Scientist: This site on the bacterial phosphatase NudJ mixes acidic side chains, arginines and loops with exposed backbone. How does an antibody Fv pair up so much charge and polarity while displacing the water around it?

The target is: MTGWRPTVAAIIERNGRFLVVEETDGVHPERVFNQPAGHVDPGETMLEAVVRETMEETGLPFTPRAFLGVYHLKAKNGRDYLRSAFIGTVPEGREPAPRDPVILACHWLTREEINARPRSSVVVACIDDYLAGTRYPLSVVEHVFSDR

The starting Fv is: VH: DVQLQESGPSLVKPSQTLSLTCSVTGDSFSSNVWSWIRKFPGNRLEYMGYVSYNGYTEYNPSLKSRISITRDTSKNQYYLDLNSVTTEDTATYYCANLDEGYWGQGTLVTVSA VL: DIVLTQSPATLSVTPGNSVSLSCRASQSVKALLHWYQQKSHESPRLLIKYGSERVSGIPSRFRGRGRGTRFRLSINSVETEDFGMYFCQQDRNDIATFGGGTKLEIK

Structure prediction before any mutation:
């Protein structure tokens, strides 16, 4: 991979609140909010990745329902992230709890609460596009394995 | 294709500033993270810090009070300044772009009275 | 800091035999672990990205596996050109860290 980092993110809304994780960058002590998110592993589809990352970071099974979009994040560290954001649901009646000890906490927060300390501007951008009604069928995301 | 080359003094006296230059050919800073890494005697590698395409920097906390990494995009170069060196700063210094797997040849810097 | 512990420190092997090198992280790095080779008097060379993705031009005898805290680099049928140092590196954090290295040497 020539400097691009393929990532996925889960947009999970319930009654005006979004499921987010609280984390640090591992260098600075500031705690920030992000969607459940992470890299697509080698050999993994984007849908498999977003389900896996949500389970690791929140302890909840994620059901993708729609595609939100692709976001090119040029991070402060100079890396290019290709973030594919998926809209979906988790089961009701279960409290989130991270299985990955790097994740400090999980929360159901409003857009305004998230905007107080977002990991990056893409976190709020995803929420704003969701609130504006942006949705695509999951079928627009295809995994094609070519032998030519 | 892309090449990185370190240059600078091979001997620095204690308490002085170690200053190195990395020259980059075959690429530009507009889309990359450019790092300094050092290898101590005994083969231990330490990531020192980086400068990003827009001049943003992050430094290893162990060096934060002594280190500065800067760039000059017109010369396609970036620089390491390490202040107040001691003999424990003796190492081979590399410039690198780890995401792309680009490394310079390394330059041995000895800190000795 | 995420500490990477490599083992063994030195591995002696006869060419033609296969070896496995270990890297253990003090906390999960997910798949954000990469492997480098450094031969004497050469700069490090990136072999494997993201735990298992071989870099273009790297021979298929090099295989990486692992996720989370435990990673392995396997070299099937070691060739004389493979001797040297091997390092793992993580970049889950904004400041990367390296393992202490494994020296692969001829038996």
């Amino acid at each position: 991979m020539t400097g691009w980092r393929p990532t996925v993110a889960a947009i999970i809304e319930r009654n005006g609140r979004f499921l987010v994780v609280e984390e640090t960058d591992g260098v600075h002590p500031e705690r920030v909010f992000n969607q459940p998110a992470g890299h697509v592993d080698p050999g993994e589809t984007m849908l498999e990745a977003v389900v896996r990352e949500t389970m690791e970071e929140t302890g909840l099974p994620f059901t993708p329902r729609a595609f939100l979009g692709v976001y090119h994040l040029k991070a402060k560290n100079g890396r290019d992230y290709l973030r594919s954001a998926f809209i979906g649901t988790v089961p009701e009646g279960r409290e989130p709890a991270p299985r990955d000890p790097v994740i400090l906490a999980c929360h159901w927060l409003t857009r305004e609460e998230i905007n107080a300390r977002p990991r990056s501007s893409v976190v709020v951008a995803c929420i704003d596009d969701y609130l504006a009604g942006t949705r695509y069928p999951l079928s627009v995301v295809e995994h094609v394995f070519s032998d030519r | 294709d892309v090449q990185l080359q370190e240059s600078g003094p091979s001997l620095v006296k204690p308490s002085q500033t170690l200053s190195l230059t990395c020259s980059v050919t075959g690429d530009s800073f507009s889309s990359n993270v450019w790092s300094w890494i050092r290898k101590f005697p005994g083969n231990r590698l330490e990531y020192m810090g980086y400068v990003s395409y827009n001049g943003y920097t992050e430094y290893n906390p162990s060096l934060k009070s002594r280190i500065s990494i800067t760039r000059d995009t017109s010369k396609n170069q970036y620089y390491l300044d390490l202040n107040s060196v001691t003999t424990e700063d003796t190492a081979t210094y590399y410039c690198a772009n780890l995401d792309e797997g680009y490394w310079g040849q390394g330059t041995l810097v000895t800190v000795s009275a | 800091d995420i500490v990477l512990t490599q083992s063994p420190a030195t591995l002696s092997v006869t060419p033609g035999n296969s070896v496995s090198l270990s890297c253990r992280a003090s906390q999960s790095v997910k798949a954000l672990l990469h492997w480098y080779q450094q031969k004497s008097h050469e700069s490090p060379r990136l072999l494997i990205k993201y735990g298992s993705e071989r870099v273009s031009g790297i021979p298929s005898r090099f295989r990486g596996r692992g996720r989370g805290t435990r990673f392995r680099l396997s070299i099937n049928s070691v060739e004389t050109e493979d001797f040297g140092m091997y390092f793992c590196q993580q970049d889950r954090n904004d400041i990367a860290t390296f393992g202490g290295g494994t020296k692969l040497e001829i038996k």

Colleague: We can compare variants, each against the baseline, the best design so far. All structures and outcomes here are computed, not measured. Numbering runs sequentially along each chain. Antibody residues are marked heavy or light, and the rest belong to the target.

Scientist: Heavy Ser52 hydrogen-bonds to the Lys76 backbone and rests against Asn77, while light Lys49 makes no consistent contact. What about heavy S52L with light K49R?

Colleague: That variant is far inferior by the score, and no reliable binding pose emerges. Leucine lacks the hydroxyl and may crowd the loop, but the two mutations cannot be separated.

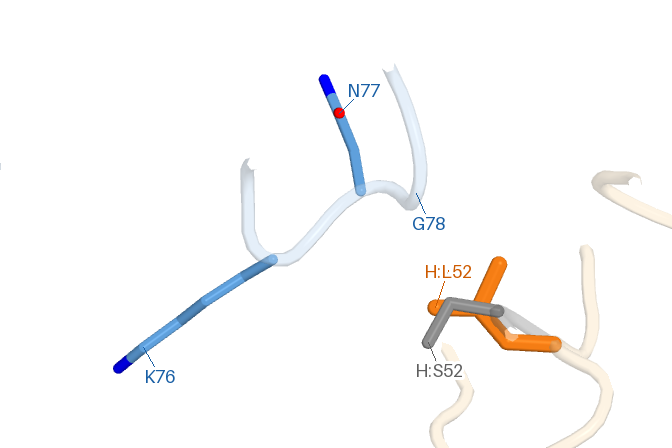
Heavy S52L near Lys76, Asn77 and Gly78, with the old side chain gray, the new one orange and target residues blue. Each close-up shows one of several predicted models, with close polar atoms joined by dashes; the text counts only contacts that most of the models share.

Scientist: Heavy Val33 also lies against Asn77. What does V33S do?

Colleague: It is predicted to stabilize the complex and becomes the baseline. Serine hydrogen-bonds to the Asn77 backbone, probably satisfying a polar group that valine could only cover.

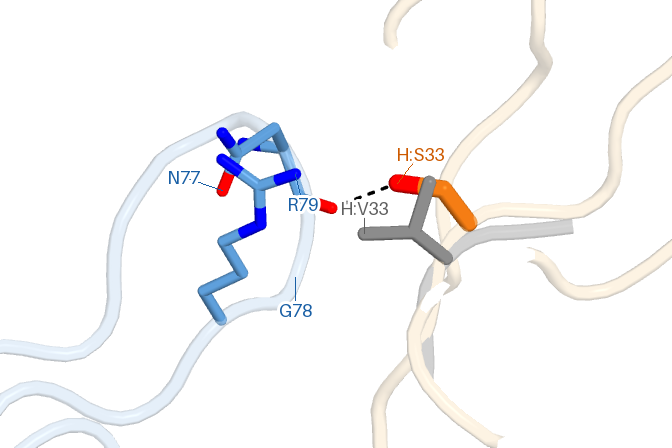
Heavy V33S beside Asn77, Gly78 and Arg79.

Scientist: Light Ile95 sits against Val27. And if it changes, as I95H?

Colleague: The prediction is deleterious. Histidine only grazes Gly26 and Val27, so the more polar ring seems a poor substitute for a snug aliphatic contact.

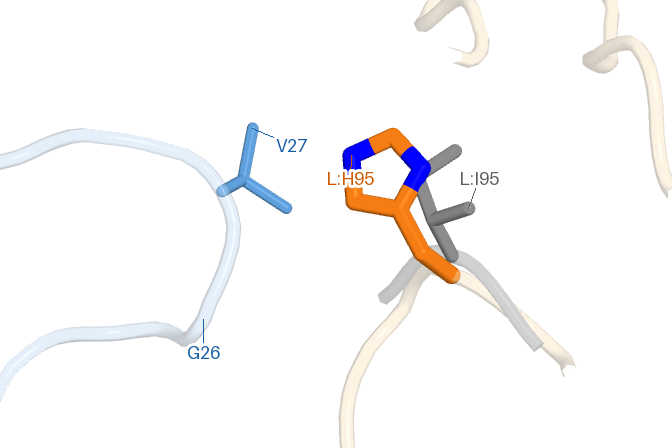
Light I95H with Gly26 and Val27.

Scientist: Light Asp91 forms salt bridges with Arg5 and Arg79. Light Arg92 pairs with Asp100 and touches Val102. How do light D91S and R92W fare together?

Colleague: They are predicted to destabilize the complex severely, leaving no trustworthy pose. Removing both charges plausibly removes an anchor, though the tryptophan's bulk could also contribute.

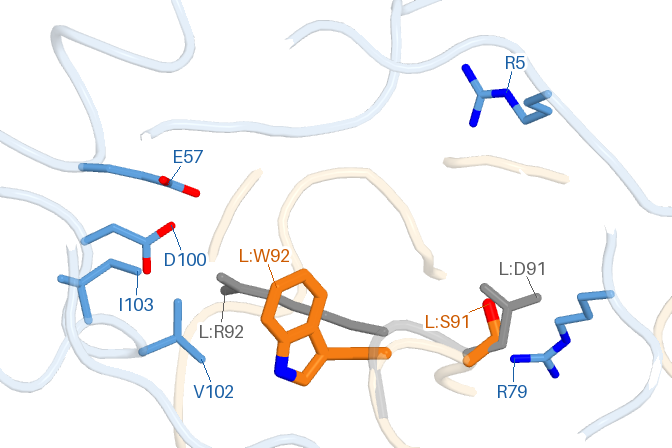
Light D91S and R92W amid Arg5, Glu57, Arg79, Asp100, Val102 and Ile103.

Scientist: Light Asp94 hydrogen-bonds to Asn77. What happens with D94T?

Colleague: By the score, it is inferior. Threonine bonds to the Asp25 backbone and meets Val27, but the Asn77 bond goes, light Asn93 leaves Gly26, and heavy Glu58 ends up near the like charge of Asp25. Those shifts may outweigh the gains.

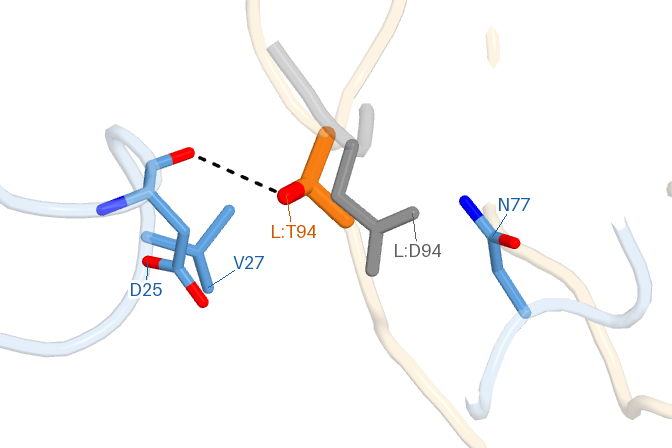
Light D94T among Asp25, Val27 and Asn77.

Scientist: Light Asn93 rests on Gly26 in the baseline. What about N93L?

Colleague: It is predicted to be neutral and is not kept. Leucine covers the same glycine, while light Asp94 trades its Asn77 bond for a backbone bond with Asp25. Greater hydrophobicity alone apparently adds little here.

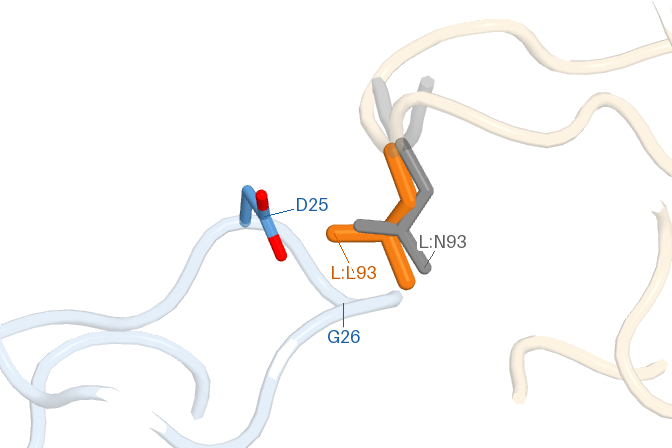
Light N93L next to Asp25 and Gly26.

Scientist: Heavy Tyr50 lies against Asn77, and heavy Tyr56 against Lys76. Suppose they become Y50R and Y56L?

Colleague: The pair is predicted to be strongly deleterious. Both replacements touch the same partners, but heavy Glu58 loses its hydrogen bond to His28, among other shifts. The rings may fit this loop better, or arginine may be unwelcome near Lys76; neither mutation can be blamed individually.

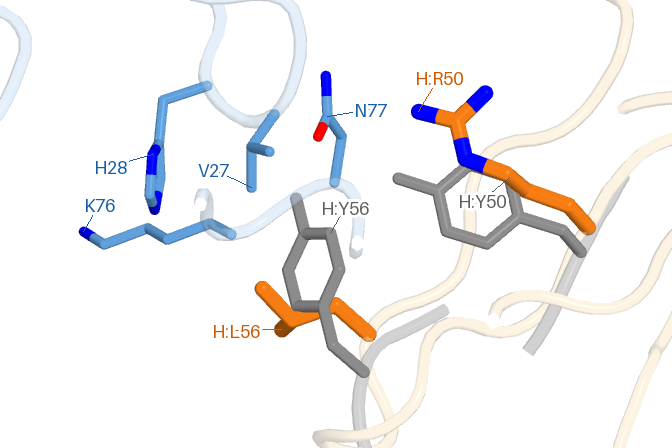
Heavy Y50R and Y56L with Val27, His28, Lys76 and Asn77.

Scientist: Back at light Asn93 and its contact with Gly26, what does N93F give?

Colleague: A variant that is superior by the score, so it is carried forward. Phenylalanine touches both Gly26 and Val102, and the ring presumably spans a gap that leucine does not. The gain comes despite lost hydrogen bonds from light Asp94 to Asn77 and from light Lys30 to the Ala37 backbone.

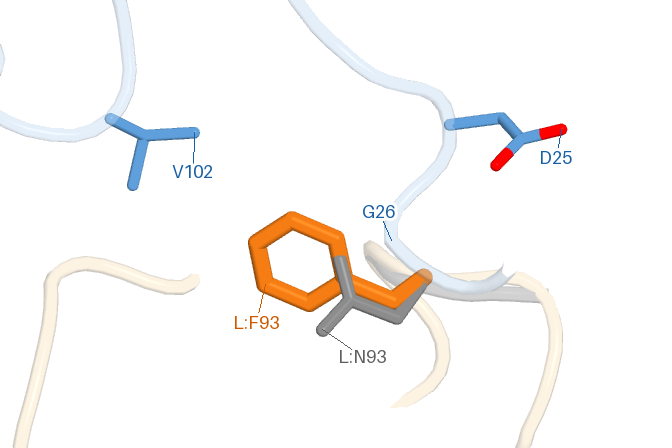
Light N93F with Asp25, Gly26 and Val102.

Scientist: Light Lys30 lies along Glu53 and forms salt bridges with it and Glu57. Heavy Ser30 has no lasting contact. What of light K30Q plus heavy S30K?

Colleague: Together they are predicted to destabilize the complex. Glutamine merely brushes Glu53, Glu56, Glu57 and Asp100, and the new heavy lysine finds no partner. Losing a positive charge in that acidic patch is the likelier cause, though it is not isolated.

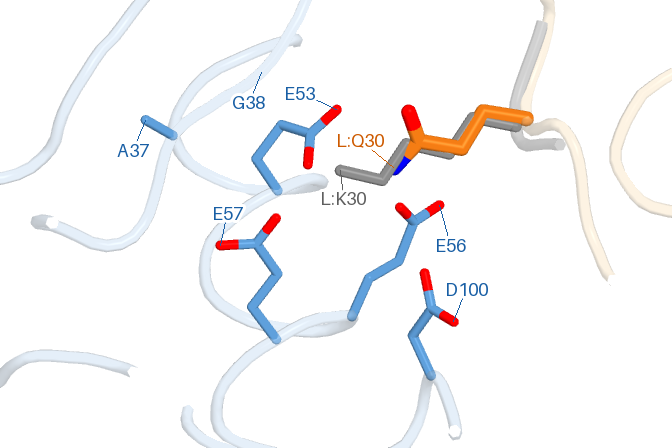
Light K30Q facing Ala37, Gly38, Glu53, Glu56, Glu57 and Asp100.

Scientist: Heavy Glu58 hydrogen-bonds to His28, and light Val55 has no regular contact. How about heavy E58S with light V55L?

Colleague: The score is essentially unchanged, and the baseline stays. Serine skims Val27 and His28, and leucine remains out of contact. Heavy Pro61 now meets Val27 and light Asp94 meets Asp25, which may offset the lost bond.

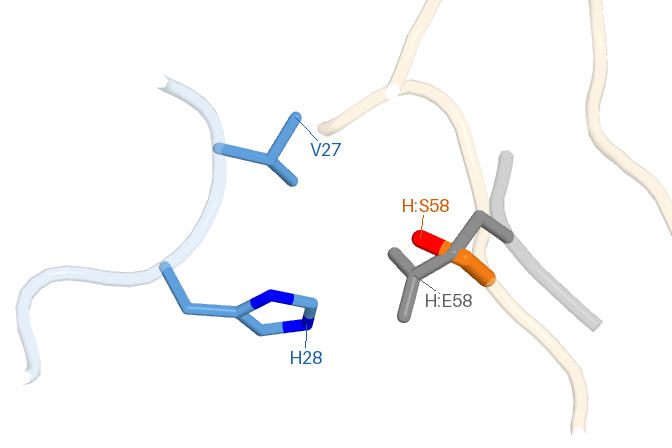
Heavy E58S near Val27 and His28.

Scientist: Heavy Ser33 bonds to the Asn77 backbone, and light Phe93 covers Gly26 and Val102. What follows from heavy S33D with light F93Y?

Colleague: A large predicted destabilization. Tyrosine keeps the ring's contacts and adds Asp25, but aspartate has no stable partner, and heavy Ser52 loses its bond to Lys76. I suspect the aspartate, since a carboxylate cannot donate a hydrogen bond to a backbone carbonyl, but the tyrosine is not cleared.

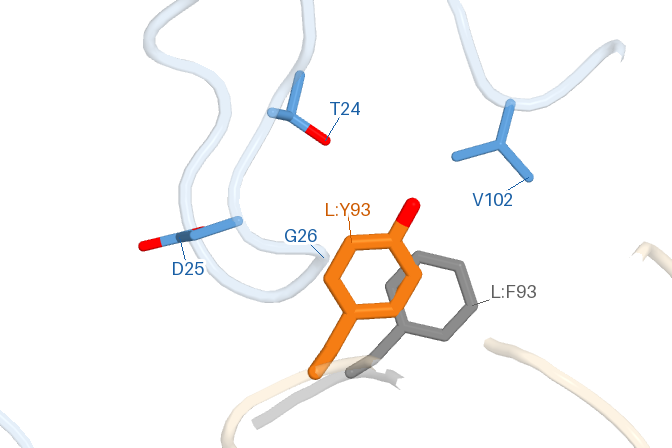
Light F93Y with Thr24, Asp25, Gly26 and Val102.

Scientist: Light Arg92 pairs with Asp100 and leans on Val102. What does R92Q do by itself?

Colleague: It is predicted to be deleterious. Glutamine loses the salt bridge and hardly reaches Val102, suggesting that arginine's charge and length both help.

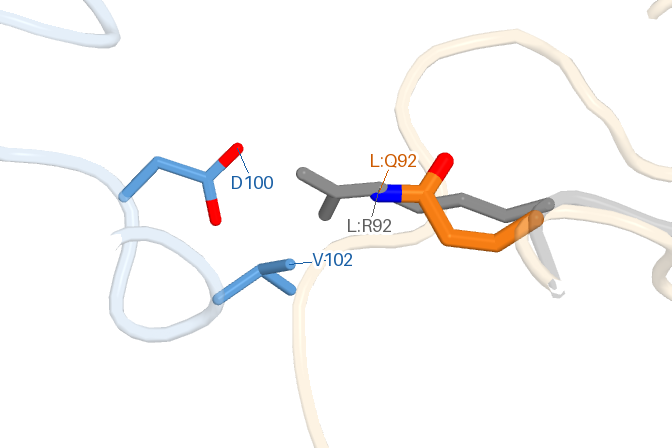
Light R92Q beside Asp100 and Val102.

Scientist: Heavy Ser31 only grazes Gly78. And S31E?

Colleague: Neutral, according to the prediction, so serine stays. The residue hydrogen-bonds to Lys74 through its own backbone, which needs no particular side chain, and the added charge forms no salt bridge.

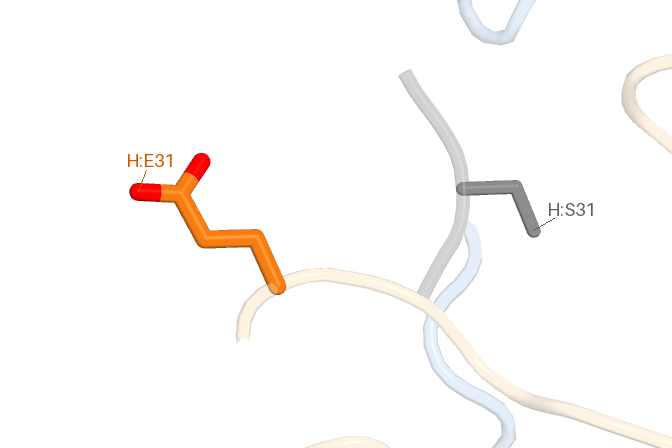
Heavy S31E, with the old binder laid onto the new pose and no target residue close enough to be drawn.

Scientist: Heavy Asp99 forms salt bridges with Arg5 and Arg79 and lies against the latter. What about D99Y?

Colleague: That variant is inferior by the score. Tyrosine still touches Arg79, but the salt bridges are gone, and light Gln27 slips off Val102. Contact with a ring apparently cannot replace charge pairing at these arginines.

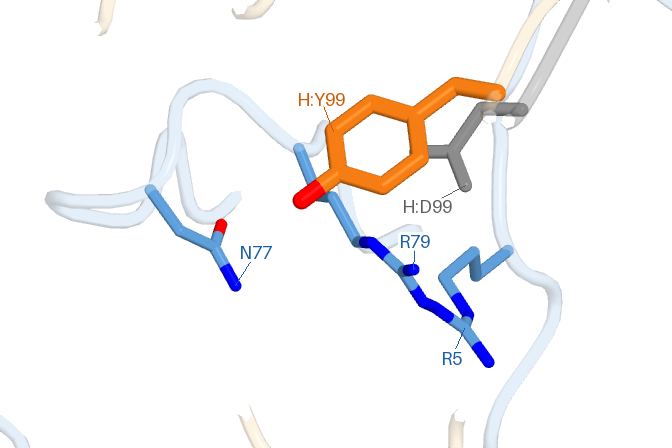
Heavy D99Y with Arg5, Asn77 and Arg79.

Scientist: Light Asp91 pairs with those same arginines, while light Asp94 now just brushes Asp25, Val27 and Asn77. How do light D91E and D94K come out?

Colleague: They are predicted to be highly deleterious. Yet glutamate keeps the salt bridges and lysine gains one with Asp25, so the contacts do not explain the result. Matching charges on paper is no guarantee of a better design.

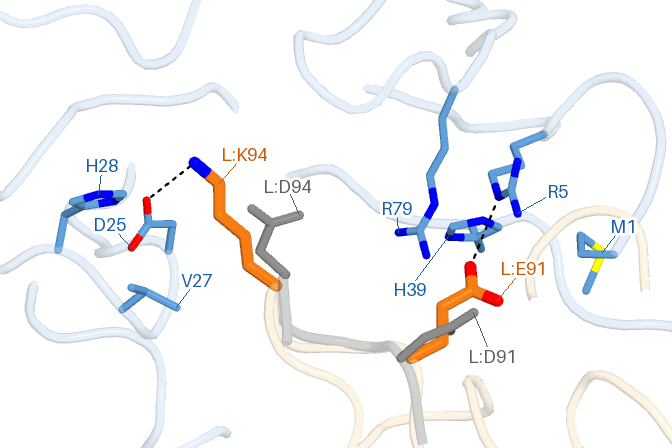
Light D91E and D94K among Met1, Arg5, Asp25, Val27, His28, His39 and Arg79.

Scientist: Heavy Asn54 makes glancing contact with Lys76, as light Ser28 does with Asp100 and Val102. What about heavy N54D with light S28Y?

Colleague: This variant is predicted to be beneficial, and both mutations join the baseline. Tyrosine hydrogen-bonds to Glu56 and lies against it, Asp100 and Pro101. Light Lys30 regains its Ala37 bond and light Glu53 meets Pro42, although light Gln27 leaves Val102. The aspartate remains at the fringe of Lys76. The tyrosine looks like the main contributor, but no variant tests it alone.

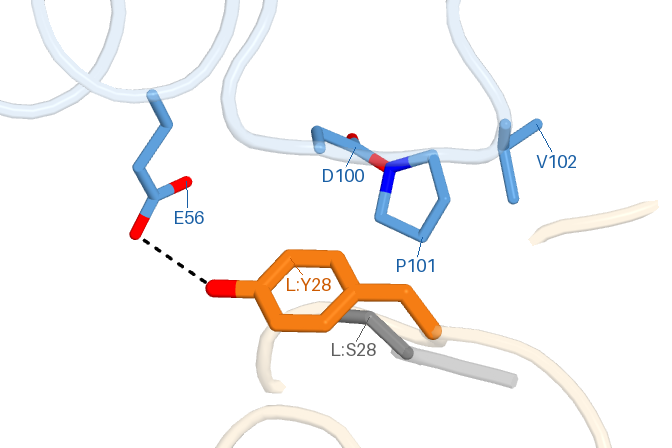
Light S28Y with Glu56, Asp100, Pro101 and Val102.

Scientist: Heavy Ser33 still holds the Asn77 backbone. What does S33Q do?

Colleague: Its predicted effect is neutral, so serine remains. Glutamine keeps that bond and adds one to Arg79, but heavy Ser52 loses contact with Asn77, and heavy Tyr53 with Lys74 and Gly78. The longer side chain seems to gain about as much as it displaces.

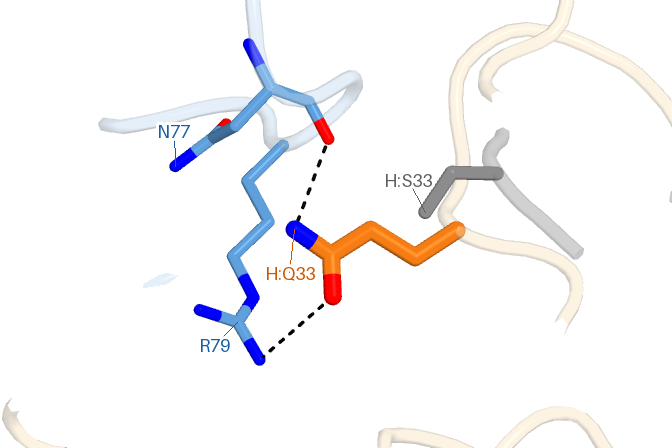
Heavy S33Q with Asn77 and Arg79.

Scientist: Which design is best overall?

Colleague: The one carrying heavy V33S and N54D with light S28Y and N93F. It is far superior to the start by the score, and its interface is predicted with confidence.

Its sequence is: VH: DVQLQESGPSLVKPSQTLSLTCSVTGDSFSSNSWSWIRKFPGNRLEYMGYVSYDGYTEYNPSLKSRISITRDTSKNQYYLDLNSVTTEDTATYYCANLDEGYWGQGTLVTVSA VL: DIVLTQSPATLSVTPGNSVSLSCRASQYVKALLHWYQQKSHESPRLLIKYGSERVSGIPSRFRGRGRGTRFRLSINSVETEDFGMYFCQQDRFDIATFGGGTKLEIK

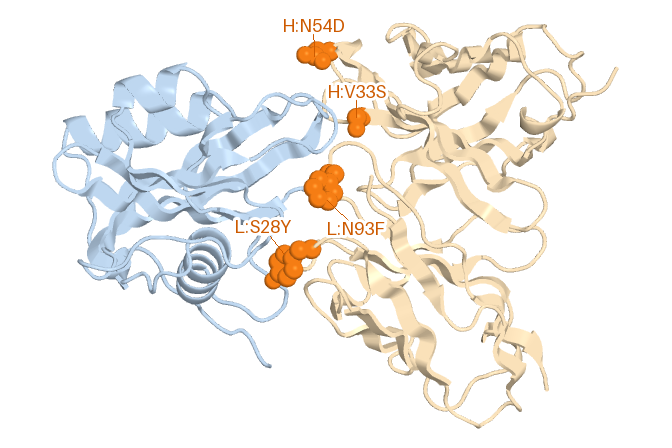
The whole final complex, target pale blue and binder pale orange, with side chains that differ from the start as orange spheres.

Scientist: So what does this target want from a binder?

Colleague: The predictions favor opposite charges placed patch by patch. Heavy Asp99 and light Asp91 face Arg5 and Arg79, light Arg92 faces Asp100, and light Lys30 faces Glu53 and Glu57. Light Arg67, a framework residue never varied, also pairs with Asp41, Glu53 and Glu56.

Along the loop bearing Lys76 and Asn77, they favor an uncharged hydrogen-bonding side chain at heavy 33, with heavy Ser52, Tyr50 and Tyr56 retained, though the evidence for those three comes from paired mutations. Elsewhere they favor phenylalanine at light 93 spanning Gly26 and Val102, isoleucine at light 95 against Val27, and probably tyrosine at light 28 reaching Glu56.

They argue against neutralizing the paired charges at heavy 99 and light 92 and against threonine at light 94. Less certainly, they disfavor an acid at heavy 33, bulk at heavy 52, and losing the charge at light 30 or light 91.